# Fitting a minibinder to a nucleotidyltransferase domain

The site on this target, a polymerase beta nucleotidyltransferase domain-containing protein from Spirochaetaceae, mixes greasy side chains with charged ones. A binder has to cover the former without cutting the latter off from water or a polar partner. All structures here are computed, and each outcome is a forecast of how binding changes, with no measurement behind it.

Target sequence: MERQEILDSISSYFEFRTDIHTVIVYGSVAGGNYGKESDVDIALASSTPLGYKGLLRMNTDLQLKLHRNIDLIDLDKAKGLIHYKIISKGLRLKYSGRELSAHMIRALDFKTDFLPQLTAMQIKRIEKTAYGS

Starting binder, 76 residues: MTLEDVIEQLLEATEKHAPEGLERAREIVQAYREAGMDPDDPMNTVFSYLFDFFDDGLITAEQFKAILKEYLEANQ

Predicted structure:
């Protein structure tokens, strides 16, 4: 199954799910370095919480359509660098400007406020280990 | 709305909110156009360019937010 056929199938599956307002494909399929049996990584955001059975049904339906393992995550629960990479680098198959802009702002705030502080702490730990031996 | 219209709107907003980054922003846009990379969704194109500008240090997070707000208001 070609990459575009994978993307079109995902778009069609979510086209009429009005409760799911954001669908972003990330990982190897997004980057074009996918293999015949690569997992398909999908981030979803919903206006109402997705229940266990809802997630399982969508996963099962998509695995049957795509003949691939499907990894579904809740975008609203994604954090840190994973969230930033999904928002900045992912293929946005379904979105609205309003909902997506909230995630873009959250991703920017992580990059400007939290990530520099965390990286600085990790550098200090590496320097202490390297020189303290 | 055409890809050219979207790019012009993006560059106009960049000039207004982040004029010091405009020359580099034009270079990035020109490089993509010369490579034949034509996104098929105008709004998705703006989002991708904004993240490229931000990741390359051409715009700050505050400038990103201002450009994004103006673009979304113009294209409701």
């Amino acid at each position: 199954m070609e990459r575009q056929e994978i993307l079109d199938s995902i778009s069609s599956y979510f086209e009429f799910r009005t409760d799911i307002h954001t669908v972003i494909v990330y990982g190897s399929v997004a980057g074009g370095n996918y293999g015949k049996e690569s997992d398909v990584d999908i981030a979803l955001a919903s206006s109402t919480p997705l229940g266990y059975k809802g997630l399982l049904r969508m996963n099962t339906d998509l695995q049957l359509k795509l003949h691939r393992n499907i990894d579904l995550i809740d975008l609203d629960k994604a954090k840190g660098l994973i969230h930033y990479k999904i928002i900045s680098k992912g293929l946005r198959l379904k979105y609205s400007g309003r909902e997506l802009s909230a995630h873009m702002i959250r991703a920017l705030d992580f990059k400007t406020d939290f990530l520099p502080q965390l990286t600085a702490m990790q550098i200090k730990r590496i320097e202490k280990t390297a020189y303290g031996s | 709305m055409t890809l050219e219209d979207v790019i012009e709107q993006l560059l106009e907003a960049t000039e207004k909110h982040a004029p010091e980054g405009l020359e580099r922003a034009r270079e990035i846009v020109q490089a993509y156009r010369e490579a034949g990379m034509d996104p098929d969704d105008p709004m998705n194109t703006v989002f991708s360019y904004l993240f490229d500008f931000f990741d390359d240090g051409l715009i700050t997070a505050e400038q990103f937010k201002a450009i994004l707000k103006e673009y979304l208001e113009a294209n409701q």

The binder faces the target with helices 3 and 4 and a loop. Each step makes replacements in the binder and compares the result with the incumbent, the best design so far.

## 1. F47E + S48V + K65R + L68F

F47E + S48V + K65R + L68F is predicted to impair binding severely, and no reliable complex emerges. In the incumbent's helix 3, F47 rests against target Y95, L100 and M104, while S48 hydrogen-bonds to target R92. Burying a charge and removing a hydroxyl could both be costly, though the other replacements may contribute.

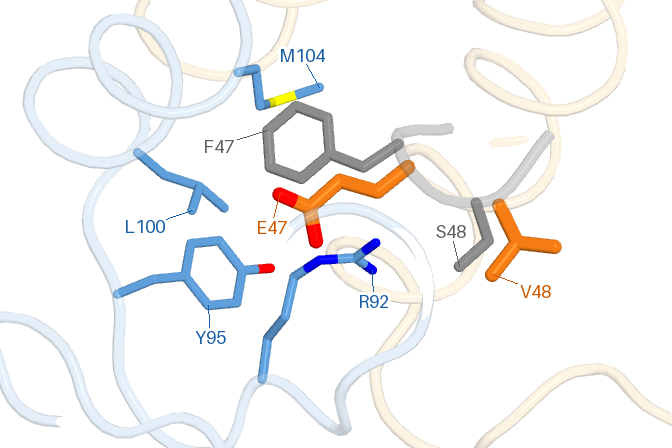
F47E and S48V overlaid on the earlier pose near target R92, Y95, L100 and M104, with old side chains gray, new ones orange and target residues blue. Each close-up shows one of several predicted models, with close polar atoms joined by dashes; the text goes by what most predictions agree on, which may be fewer bonds.

## 2. E12A + D55E

E12A + D55E scores about level with the incumbent, which stays. Binder position 12 has no lasting target contact. At 55, the longer glutamate keeps aspartate's hydrogen bond to target Y84 and salt bridge to K89, so either acid appears able to reach.

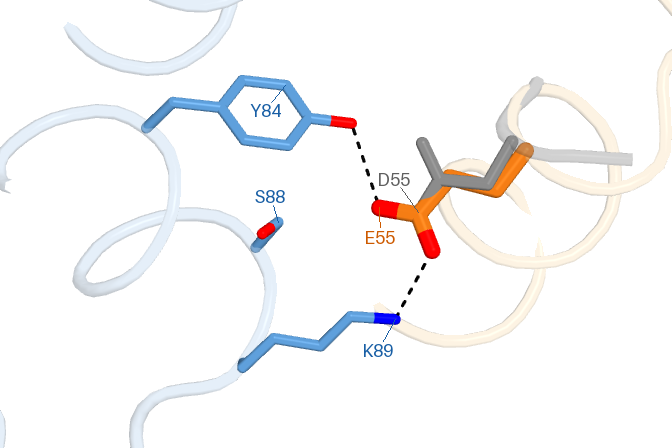
D55E beside target Y84, S88 and K89.

## 3. N44A + F51L + F54H + L72N

N44A + F51L + F54H + L72N brings a large predicted loss, leaving the pose uncertain. Alanine cannot make the side-chain hydrogen bond from binder N44 to target R92. Meanwhile, binder F51, which covers target Y84, I87, S88 and M104, shrinks, and F54, against target Y84, L108 and K111, turns polar. Any of these could matter.

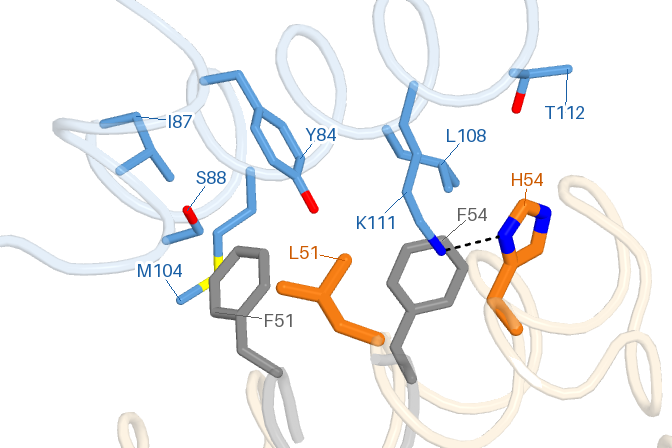
F51L and F54H near target Y84, M104, L108 and K111.

## 4. N44W + F47Y

With N44W + F47Y, the design is less likely to bind, by the model. Binder Y47 keeps phenylalanine's partners. W44 still lies against target R92 and Y95 but forfeits asparagine's hydrogen bonds to them, suggesting that bulk is a poor substitute for polar pairing here.

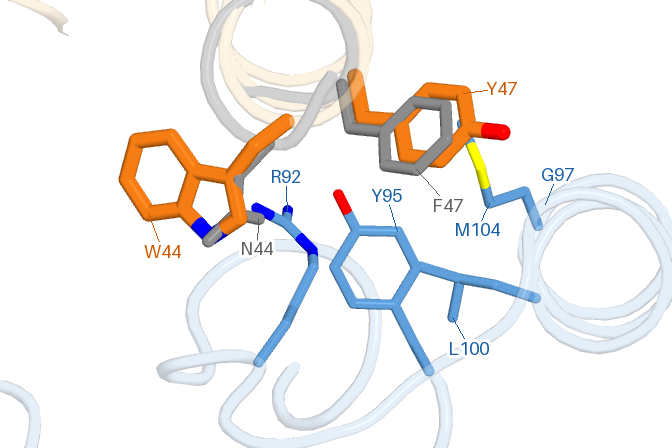
N44W and F47Y among target R92, Y95, L100 and M104.

## 5. N44D + F64Q

N44D + F64Q is predicted to destabilize the complex greatly, and the binder finds no convincing placement. Aspartate might seem suited to target R92, but it lacks asparagine's side-chain hydrogen-bond donor. Glutamine also puts a polar group where F64, in binder helix 4, covered target M104 and L108. The effects cannot be separated.

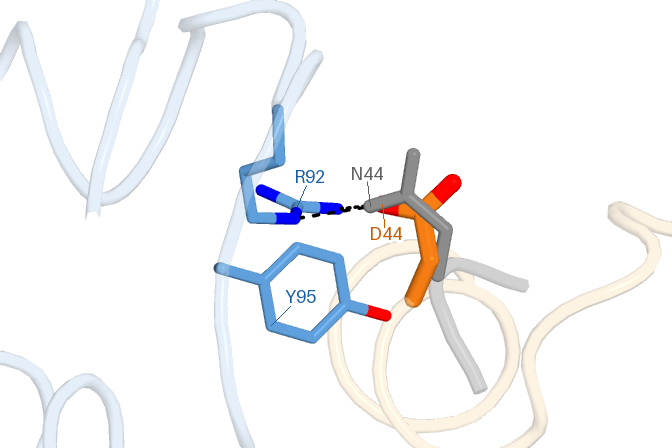
N44D beside target R92 and Y95.

## 6. S48E + F51N + K65N + L72Q

S48E + F51N + K65N + L72Q scores far below the incumbent, with no trustworthy pose. The binder gives up the F51 ring and the charge that pairs K65 with target D109. Any attraction between the new E48 and target R92 seems insufficient to compensate.

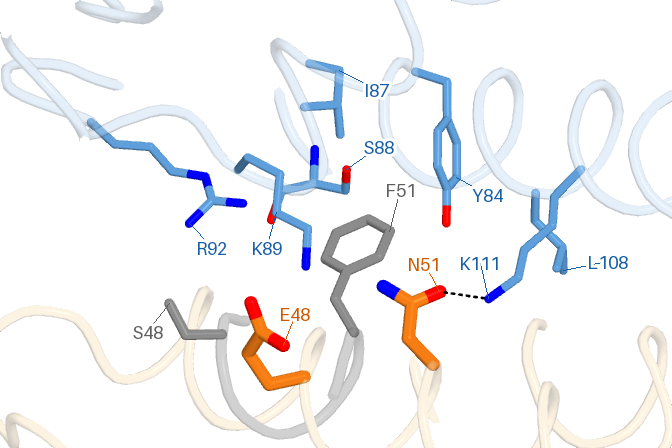
F51N and S48E near target Y84, I87, S88 and R92.

## 7. F47Q + F51Y + F54V + A61V

F47Q + F51Y + F54V + A61V makes binding much less likely, by the model, and the docking is unresolved. The row of phenylalanines along binder helix 3 changes all at once, becoming polar at 47, hydroxylated at 51 and smaller at 54. That probably spoils its fit to the target's hydrophobic surface.

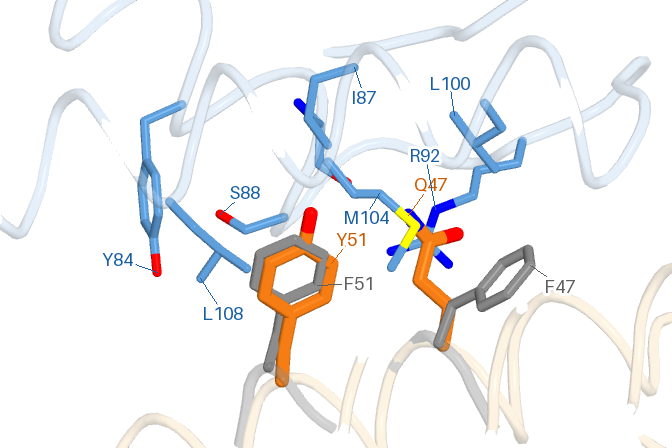
F51Y and F47Q overlaid on the earlier pose near target Y84, I87, L100 and M104.

## 8. N44W + F64Y

The predicted loss from N44W + F64Y is large, and no dependable arrangement remains. N44W does less harm in step 4, paired with F47Y. A hydroxyl at binder position 64, near target M104 and L108, may therefore be harder to accommodate than one at 47.

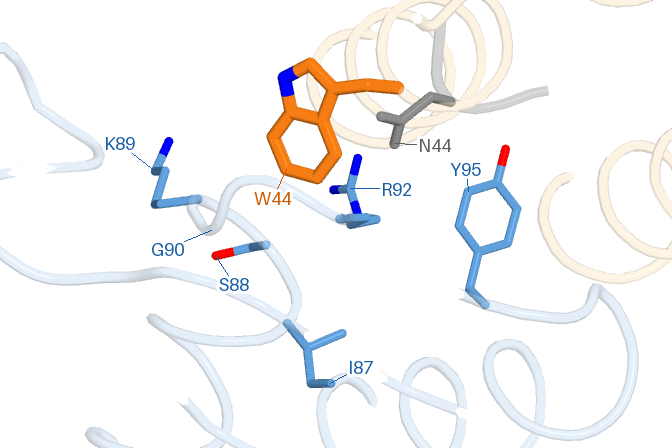
N44W overlaid on the earlier pose beside target R92 and Y95.

## 9. F47M + F64M + K65R + L72T

F47M + F64M + K65R + L72T is predicted to impair binding. The methionines stay hydrophobic but cover less, with binder M47 losing target Y95 and M64 losing target M104. Binder R65 keeps the salt bridge to target D109 and adds a hydrogen bond to T112, apparently too little to offset the other changes.

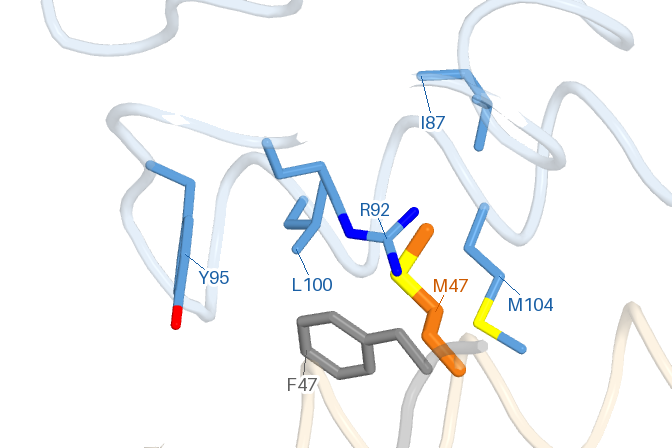
F47M near target Y95, L100 and M104.

## 10. D41E + L68K

D41E + L68K scores far below the incumbent, and the model cannot place it with confidence. Lysine brings a charge to where binder L68 meets target M104, a plausible penalty. Lengthening D41 in the binder's loop may also upset its hydrogen bond to target Y95.

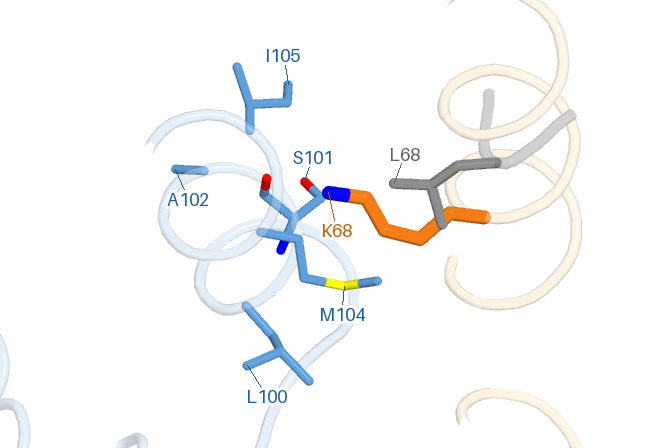
L68K overlaid on the earlier pose near target L100, M104 and I105.

## 11. F51E + F64L

F51E + F64L is predicted to destabilize the complex sharply. The binder shifts, and its E51 forms a hydrogen bond to target Y84 and a salt bridge to K111. However, neither binder E51 nor L64 covers target M104, and binder M43 and N44 leave target Y95. The new polar contacts seem a poor exchange for that packing.

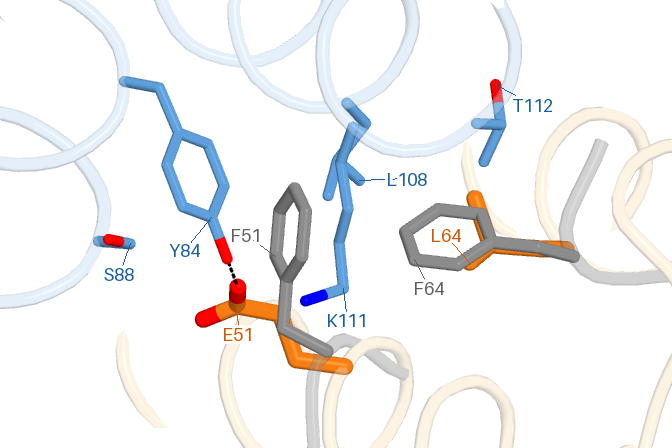
F51E and F64L near target Y84, L108 and K111, with the old binder overlaid on the new pose.

## 12. Q9F + Y49E + D55E + F64L

Q9F + Y49E + D55E + F64L is predicted to improve binding and becomes the incumbent. Binder positions 9 and 49 make no regular target contact, E55 keeps target Y84 and K89, and L64 retains L108 while releasing M104.

Other binder residues adjust: N44 adds a backbone hydrogen bond to target R92, F47 reaches G97, F51 trades I87 for L108, and M43 draws away from Y95. Better seating may explain the gain, but no single replacement can claim it. F64L's presence here does point to F51E as the main problem in step 11.

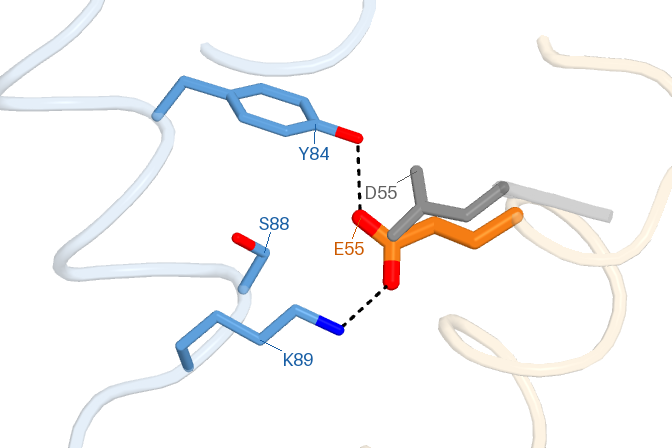
D55E with target Y84, S88 and K89.

## 13. F9Q + N44D + E55D + K65E

F9Q + N44D + E55D + K65E gives a steep predicted loss and no credible pose. Besides undoing two recent replacements and retrying N44D, it reverses the charge at binder position 65. The salt bridge to target D109 would likely give way to repulsion.

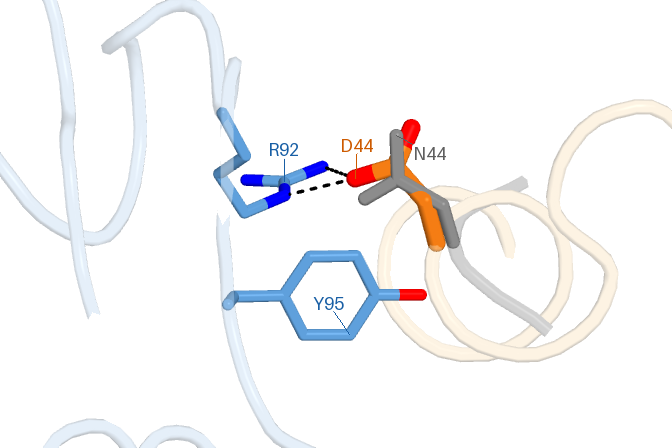
N44D next to target R92 and Y95.

## 14. M43E + E49L + K69E + A74S

M43E + E49L + K69E + A74S leaves predicted binding essentially unchanged, and it is not kept. Binder E43 settles against target Y95, while position 69 loses target I105. These and other small shifts may cancel out.

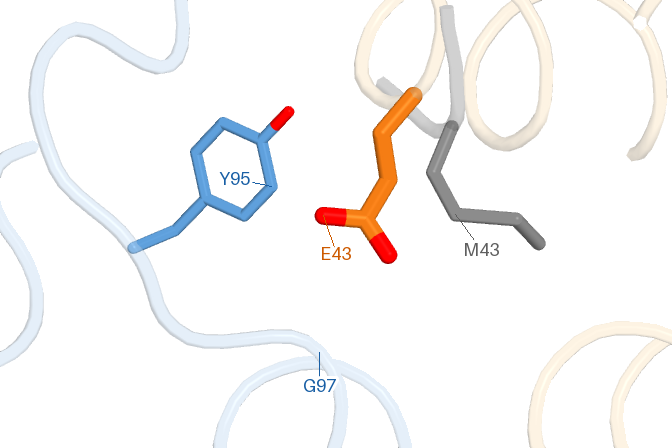
M43E near target Y95 and G97.

## 15. M43E + A61K

By the model, M43E + A61K is far less likely to bind, and its position on the target is unclear. Because M43E is tolerated in step 14, suspicion falls on A61K. Binder A61 sits against target L108, where a long, charged side chain may not fit.

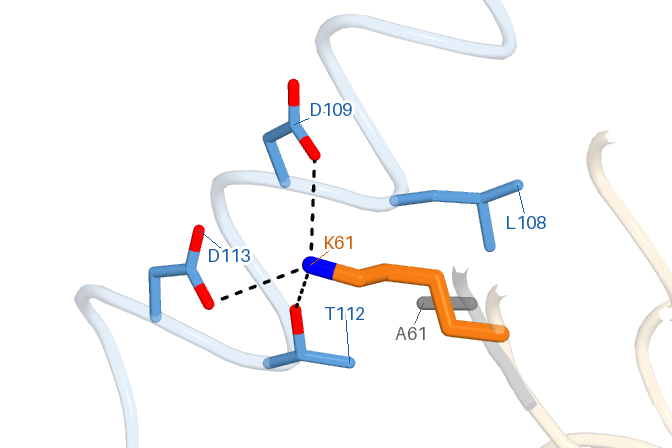
A61K near target L108, D109, T112 and D113.

## 16. D5E + E12A

D5E + E12A yields a predicted gain and is carried forward. Both positions lie in binder helix 1 without persistent target contacts, so the contacts offer no explanation. Glutamate and alanine generally favor helices more than the residues they replace, but E12A brings no gain alongside D55E in step 2.

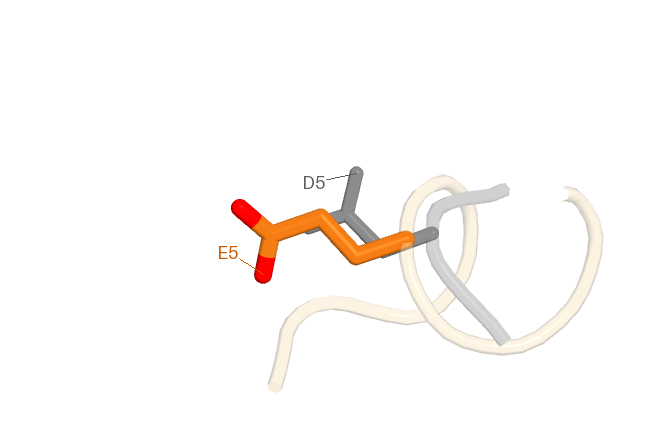
D5E, with no target residue close enough to be drawn.

## 17. A35G + M43E + E55D + L64F

A35G + M43E + E55D + L64F scores far below the incumbent. Binder D55 keeps its polar partners and F64 regains target M104, but F47 loses target Y95 and G97, and K65 loses I105. Restoring the larger ring may unseat its neighbors, or glycine may weaken binder helix 2.

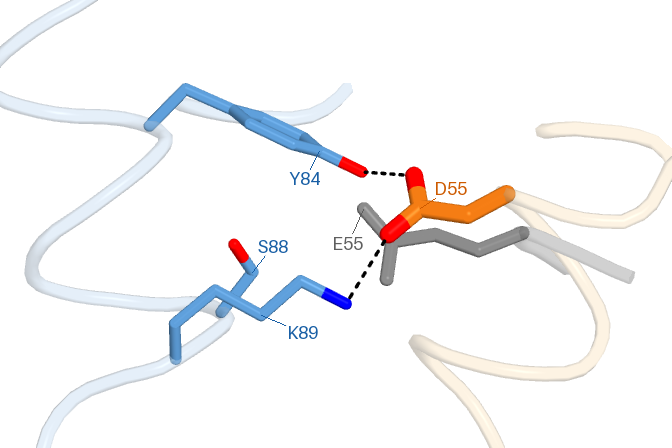
E55D beside target Y84, S88 and K89.

## What this target wants from a binder

The best design comes from step 16 and carries D5E + Q9F + E12A + Y49E + D55E + F64L. It scores far above the start, with a confidently modelled interface.

Final binder: MTLEEVIEFLLAATEKHAPEGLERAREIVQAYREAGMDPDDPMNTVFSELFDFFEDGLITAEQLKAILKEYLEANQ

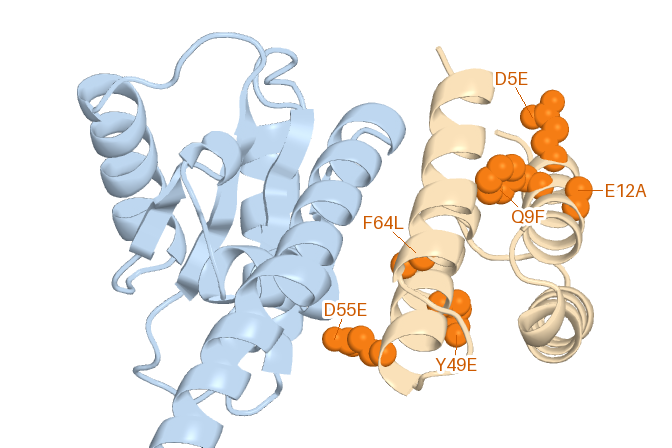
The whole final complex, with the target pale blue, the binder pale orange and side chains that differ from the start as orange spheres.

The predictions favor phenylalanines at binder positions 47, 51 and 54, spanning the target from Y95 and L100 across Y84 and M104 to L108 and K111. Beside them, they favor a small A61 and aliphatic L64 and L68 against target L108, M104 and I105.

Around this core, the preferred binder has matched polar partners: D41 for target Y95, N44 and S48 for target R92, an acid at 55 for target Y84 and K89, and a positive charge at 65 for target D109.

Because the replacements come in groups, each preference is an inference. Even so, the predictions argue against charged or strongly polar residues in the hydrophobic core, against replacing binder N44, and against an acid facing target D109. They favor preserving the core and its polar rim while exploring modest changes in size and positions away from the interface.